# Side-Chain Swaps in a Minibinder for a Bacterial Response Regulator

The target was a bacterial response regulator.

Target sequence: MTSGKKNILMIDDDRDFVLSTKTFLEGRGYKVETAHNGTEGWEKIKSGKADLIVLDIMMDTDNEGFNLAYKMKEDEKTKKIPIIIVSGFSQHLKEKMDQFEFVMGRDWPAAAQMEKPVDLKDLASTIGRILG

Starting binder sequence: SREEEELREWLRLGRELMEAVRRRDEERMRELIRQLGRLGARAAASAPPKLRRRARKAIRDAKKNPGNPNAVYYLIYITFMAIISQ

Structure prediction before any mutation:
């Protein structure tokens, strides 16, 4: 195929996390763009190059990131773009996430979930699995 | 434990609420949003301030517009997070 560079869009208001993750993923051969809120994220999603989104759904003081994930799934041009959701609120998320997904069923929009602090090797492995 | 009981109740209410959403049963949705909101408010009282504020807003938004599925999905999510973050 082409050079094999996949386009990752990171949407997260934690600028240190965004910078470190961008650097790490670019070193592994990805193109990485960044957005620091849902509005900026949506504009970059609509510009049309992202192959995968890494999204913090607990950005800021509202549900902006959460609404973005569902907005993507409602739009024919973006609904097939996989979303990795990251969250910083609970060390228990991974072990409890199966219960949440059981409740939401097909209405949950994410391809994977990760807890902050994110292990960057695990993130890259997850991206590779989803895009592979 | 309290968390275990809260998660059991959350799971029951969440499943019933999602069924009501899929059926577009607005009267049932209002009942379940109220019940889930009370559970969420109790759990949020012990949650970090940012999560507590988001839970209060989510409850308000879902009650105001139960016909907006995204408001209901967020209520289910944020109440889950409030329970597991205690």
């Amino acid at each position: 195929m082409t050079s094999g560079k996949k386009n990752i869009l990171m949407i997260d208001d934690d600028r240190d996390f965004v910078l470190s993750t961008k650097t790490f993923l670019e070193g592994r051969g990805y193109k990485v763009e960044t957005a620091h809120n849902g509005t900026e994220g949506w504009e970059k999603i609509k510009s049309g190059k992202a192959d995968l989104i890494v999204l913090d759904i607990m950005m800021d003081t509202d549900n902006e990131g959460f609404n973005l994930a569902y907005k993507m799934k409602e739009d024919e041009k973006t609904k097939k773009i996989p979303i990795i959701i990251v969250s910083g609120f609970s060390q228990h998320l991974k072990e409890k996430m199966d219960q949440f997904e059981f409740v939401m069923g097909r209405d949950w929009p994410a391809a994977a979930q990760m807890e902050k602090p994110v292990d960057l090797k695990d993130l890259a492995s997850t991206i590779g699995r989803i895009l592979g | 434990s309290r968390e275990e009981e809260e998660l059991r109740e959350w799971l029951r209410l969440g499943r019933e609420l999602m069924e009501a959403v899929r059926r577009r049963d607005e009267e049932r949705m209002r009942e379940l949003i109220r019940q889930l909101g009370r559970l969420g408010a109790r759990a949020a009282a012990s949650a970090p301030p940012k999560l507590r504020r988001r839970a209060r807003k989510a409850i308000r938004d879902a009650k105001k517009n139960p016909g907006n599925p995204n408001a209901v999905y967020y209520l289910i999510y944020i109440t889950f997070m409030a329970i597991i973050s205690q």

All structures and binding effects described here were predicted by computation, and none was measured.

## 1. Y77F

The first candidate, Y77F in the binder's fourth helix, was predicted to be harmful. The tyrosine had rested against target residues I57, F66, F100 and W108. Phenylalanine kept most of this hydrophobic setting and added M58, but no longer reached W108, and binder K50 and S85 lost touch with target F89. The hydroxyl may have helped fill the site or position the ring. The swap was dropped.

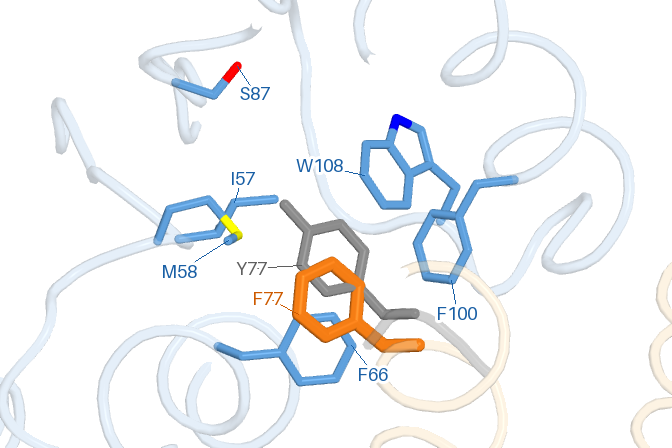
Y77F near target I57, M58, F66, F100 and W108, with the old side chain in gray, the new one in orange and target residues in blue. Each close-up shows one of several predicted models, with close polar atoms joined by dashes; the discussion ignores those that don't recur across predictions.

## 2. W10L + L51W + Y73M

This combination, spanning the first, third and fourth helices, was predicted to be severely deleterious. Binder W10 had lain against target Q99, F100 and V103, binder L51 against F89, and binder Y73 against F66, Y70, M104 and D107. Removing aromatic rings in two places while adding a bulky one elsewhere may have spoiled the fit. No reliable complex emerged, however, so the swaps could not be judged separately.

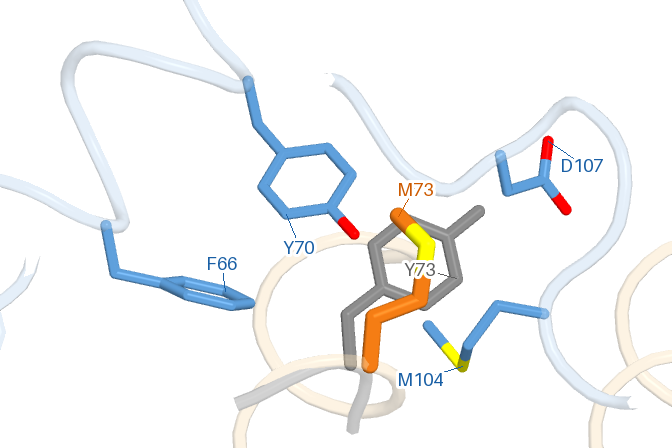
Y73M beside target F66, Y70, M104 and D107.

## 3. L11V

In the first helix, L11V was predicted to be beneficial. Leucine had touched only target F102, whereas valine met both F102 and V103. Nearby, binder L7 took over the contact with target Q99 from binder W10. The shorter, branched side chain may have let the helix settle more snugly against this nonpolar surface. This candidate became the best design so far.

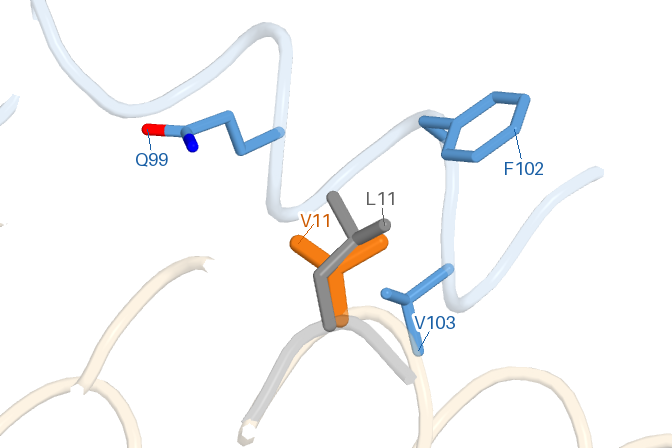
L11V with target Q99, F102 and V103.

## 4. Y74R

The swap Y74R, in the fourth helix, was predicted to be harmful and was not kept. Like the tyrosine, arginine leaned on target N63 and F66, and it added a hydrogen bond to N67. Binder K50 also gained a backbone hydrogen bond to target M58, while binder L7 left Q99. The new bonds apparently did not make up for replacing a broad, rigid ring with a flexible, charged chain.

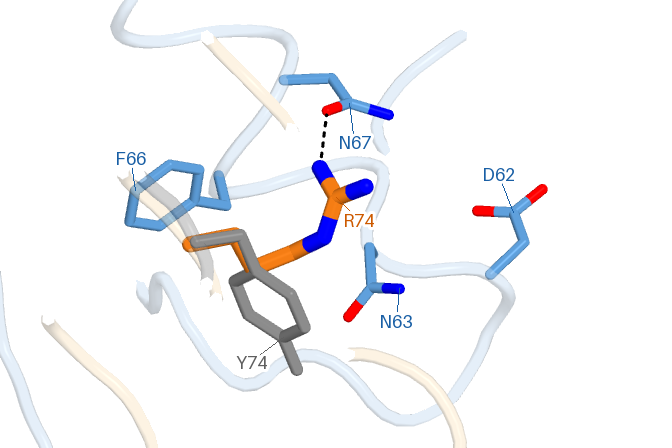
Y74R among target D62, N63, F66 and N67.

## 5. E5R

Reversing a charge in the first helix with E5R was predicted to be neutral. Neither glutamate nor arginine made a lasting contact with the target, which probably explains why the charge mattered so little. The best design so far kept E5.

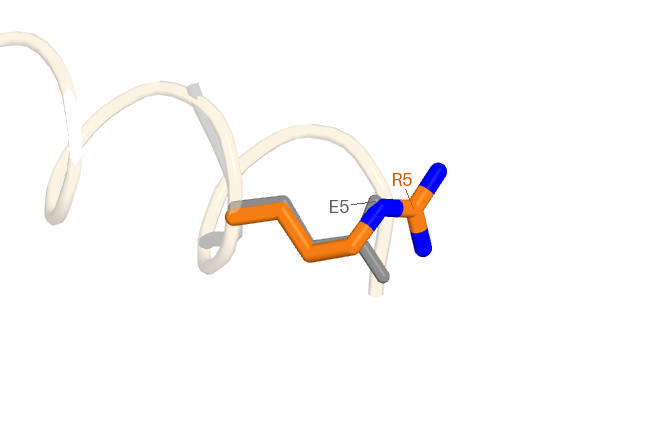
E5R, with no target residue close enough to be drawn.

## 6. Y74F + F80Y + M81I

Together, these fourth-helix swaps were predicted to be strongly harmful. Binder F74 kept target N63 and F66 and added M58. Binder Y80 stayed against L93, K96 and F100 and formed a hydrogen bond to the K96 backbone, while binder I81 touched F89 as methionine had. Elsewhere, binder L7 lost target K96, and binder R54 exchanged a bond to the M59 backbone for one to N63. These modest shifts did not explain so large a setback, and all three swaps were discarded.

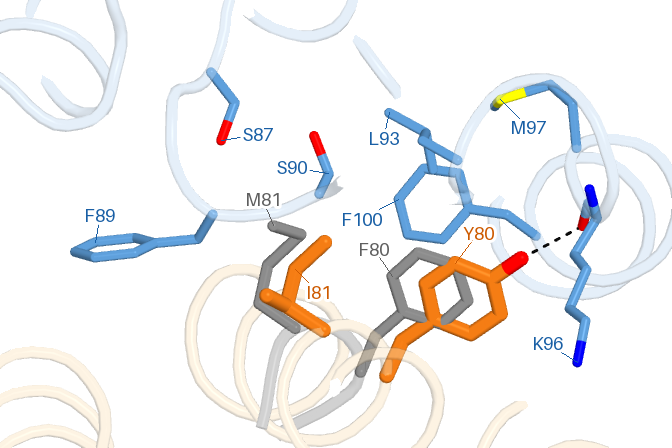
F80Y + M81I near target F89, L93, K96 and F100.

## 7. F80M

On its own, F80M was predicted to be highly deleterious. Methionine remained against target K96 and F100 but gave up L93. The effect spread, as binder Y77 lost target W108, binder M18 lost V103, and Q99 passed from binder L7 back to W10. Although methionine is hydrophobic, it probably lacked the flat, rigid shape that braced this part of the interface. F80 stayed.

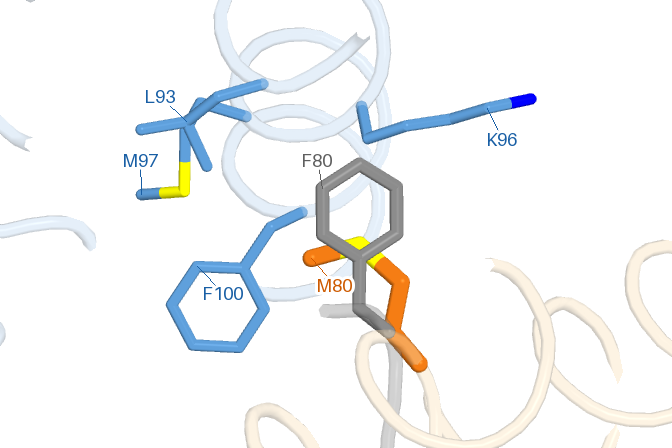
F80M with target L93, K96, M97 and F100.

## 8. E3D

Near the start of the first helix, E3D was predicted to be harmless. Glutamate had formed a salt bridge with target K96, and the shorter aspartate held no consistent contact. The bridge seemed to contribute little, as is common for charge pairs exposed to water. With nothing gained, the swap was not adopted.

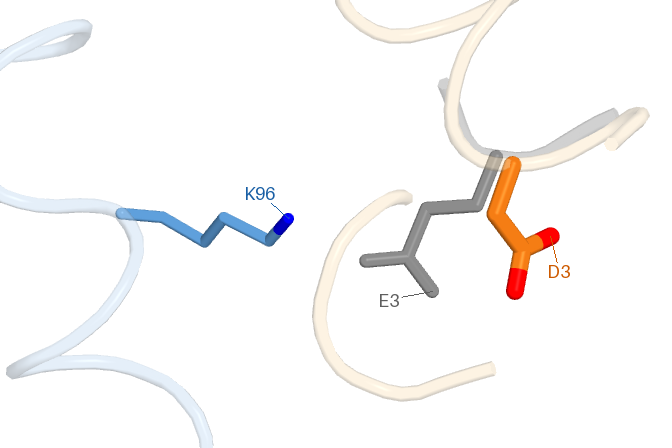
E3D and target K96.

## 9. W10F

The first-helix swap W10F was predicted to be helpful. Phenylalanine touched target F100 and V103, just as tryptophan had in the best design so far. The gains appeared in the fourth helix, where binder I76 reached target F100 and binder F80 reached M97, although F80 no longer met L93. A smaller ring may have allowed the neighboring side chains to close around F100. W10F joined L11V in the best design so far.

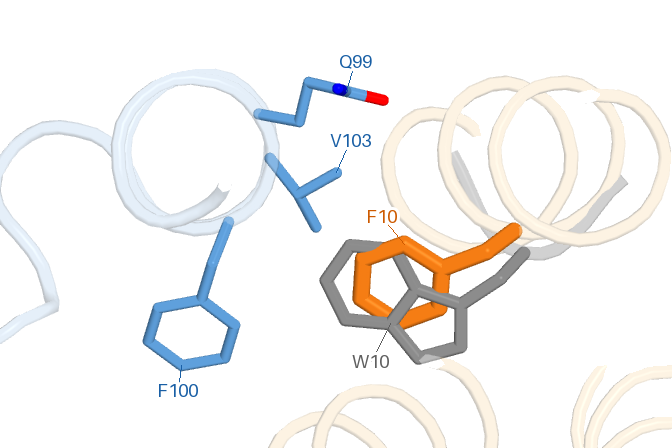
W10F beside target Q99, F100 and V103.

## 10. R22V + Y77K + F80V

A large deleterious effect was predicted for R22V + Y77K + F80V, and the candidate was set aside. Binder R22, in the first helix, had formed a salt bridge with target D107 and a hydrogen bond to the M104 backbone, neither possible for a valine side chain. The other swaps put a charge where Y77 had met target I57, F66, F100 and W108, and shrank the side chain facing K96, M97 and F100. Any of these could have hurt, but the complex was too uncertain to reveal new contacts.

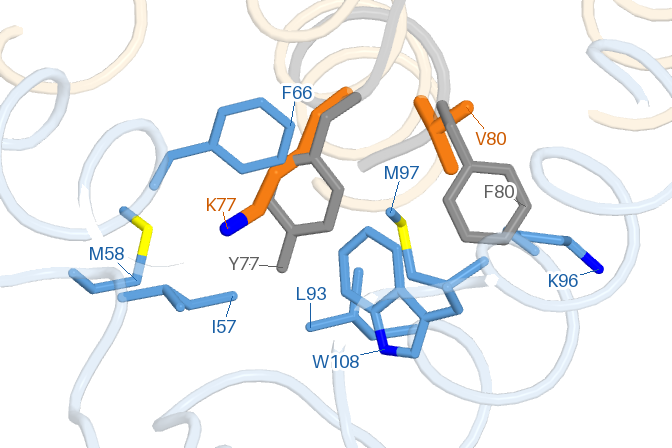
Y77K + F80V near target I57, F66, K96, M97 and W108.

## 11. Y74S

Y74S was predicted to be very harmful and was rejected. Serine formed a hydrogen bond to target N67 but abandoned the packing against N63 and F66. In the third helix, binder K50 lost target F89, and binder R54 lost its bonds to the backbones of M58 and D62. Arginine at position 74 had preserved the packing and carried a smaller predicted penalty, which suggested that covering this surface mattered more than bonding to N67.

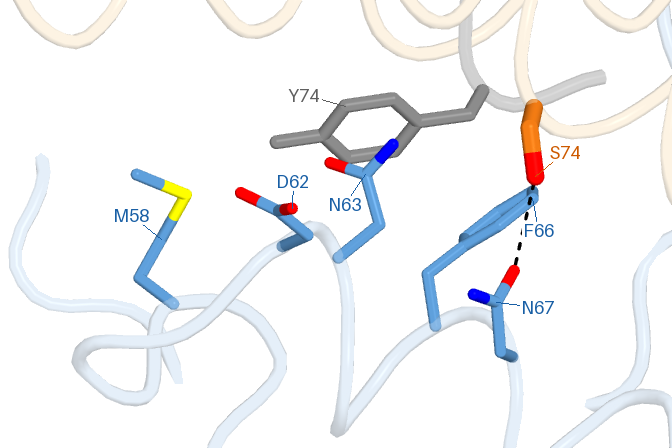
Y74S with target M58, D62, N63, F66 and N67.

## 12. E3V

The prediction for E3V was neutral. Valine gave up the salt bridge to target K96 and found no other partner, and binder S85 lost its hydrogen bond to the backbone of target F89. Both interactions appeared dispensable, but the swap offered no advantage and E3 remained.

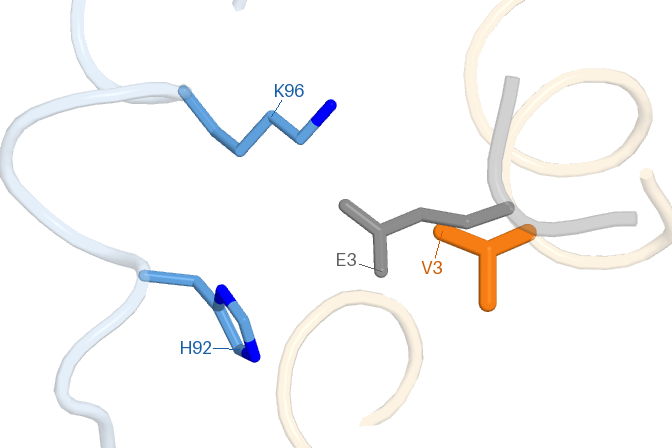
E3V near target H92 and K96.

## 13. E3S

E3S was likewise predicted to be harmless. The bridge to target K96 and the bond from binder S85 to target F89 again disappeared, while binder M81 picked up target S90. Short side chains at position 3, whether acidic, nonpolar or polar, had all stayed clear of the target at no evident cost. The best design so far was unchanged.

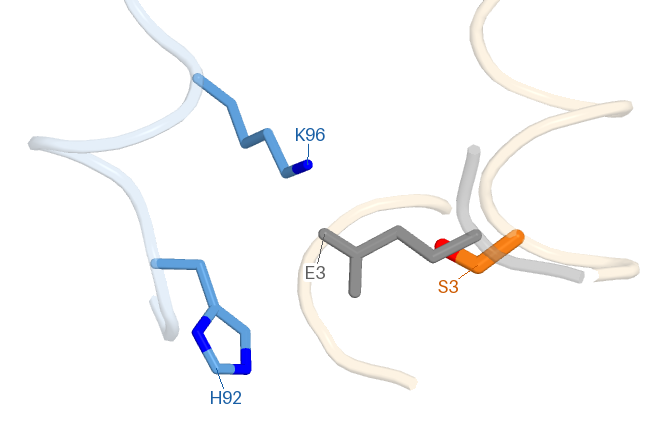
E3S near target H92 and K96.

## 14. R54V + K57N + Y73L

This candidate, with R54V + K57N in the third helix and Y73L in the fourth, was predicted to be markedly deleterious. Binder R54 had bonded to the backbone of target M58, M59 and D62 in a loop, whereas valine merely touched M58. Binder N57 kept the lysine's contact with D62 and added a hydrogen bond. Binder L73 retained target F66, Y70 and M104 but lost D107, and binder M18 and R22 both let go of M104. Smaller side chains may have weakened both regions, though no single swap could be blamed. None was kept.

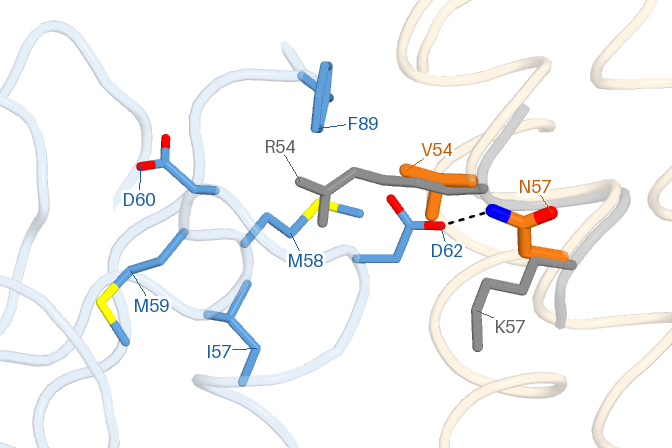
R54V + K57N beside target M58, M59, D60 and D62.

## 15. L7V + M18F + Y77L

These swaps were predicted to be severely harmful as a group and were dropped. In the first helix, binder V7 kept target Q99 but lost K96. Binder F18 only grazed V103 and M104, where methionine had packed against both and D107, and nearby binder R22 lost its salt bridge and hydrogen bond. Binder L77 held target F66 and F100 but not I57 or W108. New contacts from binder R54 to target D60 and binder N70 to N67 apparently could not offset the thinner hydrophobic packing.

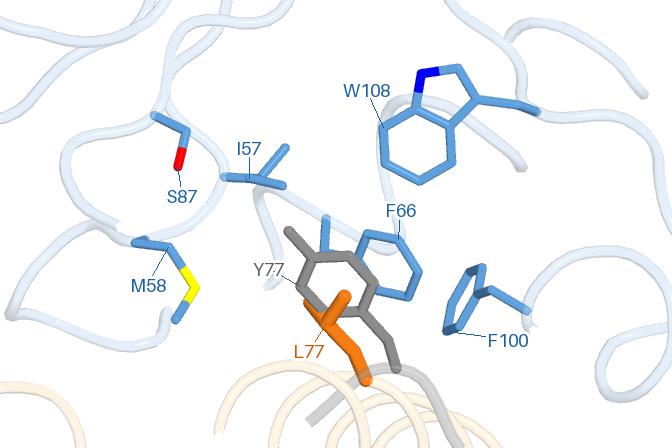
Y77L with target I57, M58, F66, F100 and W108.

## 16. E3M + R54F + N70V

The combination E3M + R54F + N70V was predicted to be beneficial and was carried forward. Binder M3 traded the salt bridge with target K96 for packing against H92. Binder F54 still lay on target M58 and D62 but lacked arginine's hydrogen bonds, and binder K50 now bonded to the M58 backbone. In the fourth helix, binder V70 touched target F66 as well as Y70, which asparagine had already met. Binder M81 and S85 lost target F89. Added nonpolar contact plausibly outweighed the lost polar bonds, but the credit belonged to the swaps jointly.

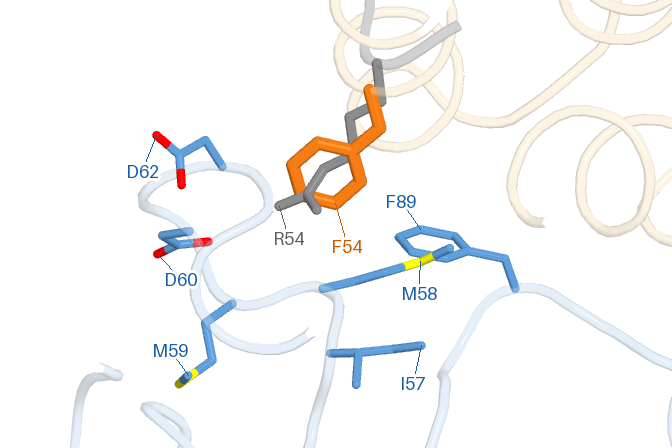
R54F beside target M58, M59, D60 and D62.

## What the target wants from a binder

The best design overall carried E3M + W10F + L11V + R54F + N70V. It was predicted to bind far better than the starting design, with a confidently modelled interface.

Final binder sequence: SRMEEELREFVRLGRELMEAVRRRDEERMRELIRQLGRLGARAAASAPPKLRRFARKAIRDAKKNPGNPVAVYYLIYITFMAIISQ

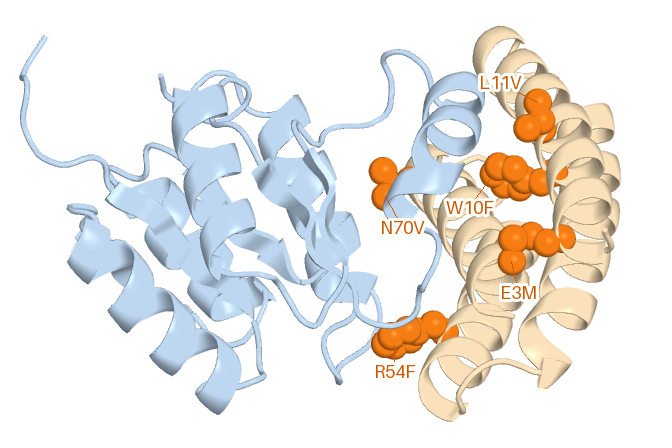
The final complex, with the target in pale blue, the binder in pale orange and side chains that differ from the start as orange spheres.

The predictions favored an aromatic core on the binder's fourth helix: Y74 against target N63 and F66, Y77 reaching I57, F100 and W108, and F80 against K96, M97 and F100. Single swaps at each were predicted to be harmful. Binder Y73, spanning target F66, Y70 and M104, also belonged to this core, though it was changed only in groups.

On the first helix, the predictions favored compact hydrophobic residues, F10 and V11, against target F100, F102 and V103. Binder L7, M18 and the R22 salt bridge to target D107 persisted without being tested alone. Nonpolar M3, F54 and V70 were favored as a set, while positions 3 and 5 tolerated every single swap tried.

The changes to avoid, according to the predictions, were shrinking the fourth helix's aromatic side chains, making them flexible, or trading their packing for a hydrogen bond to target N67.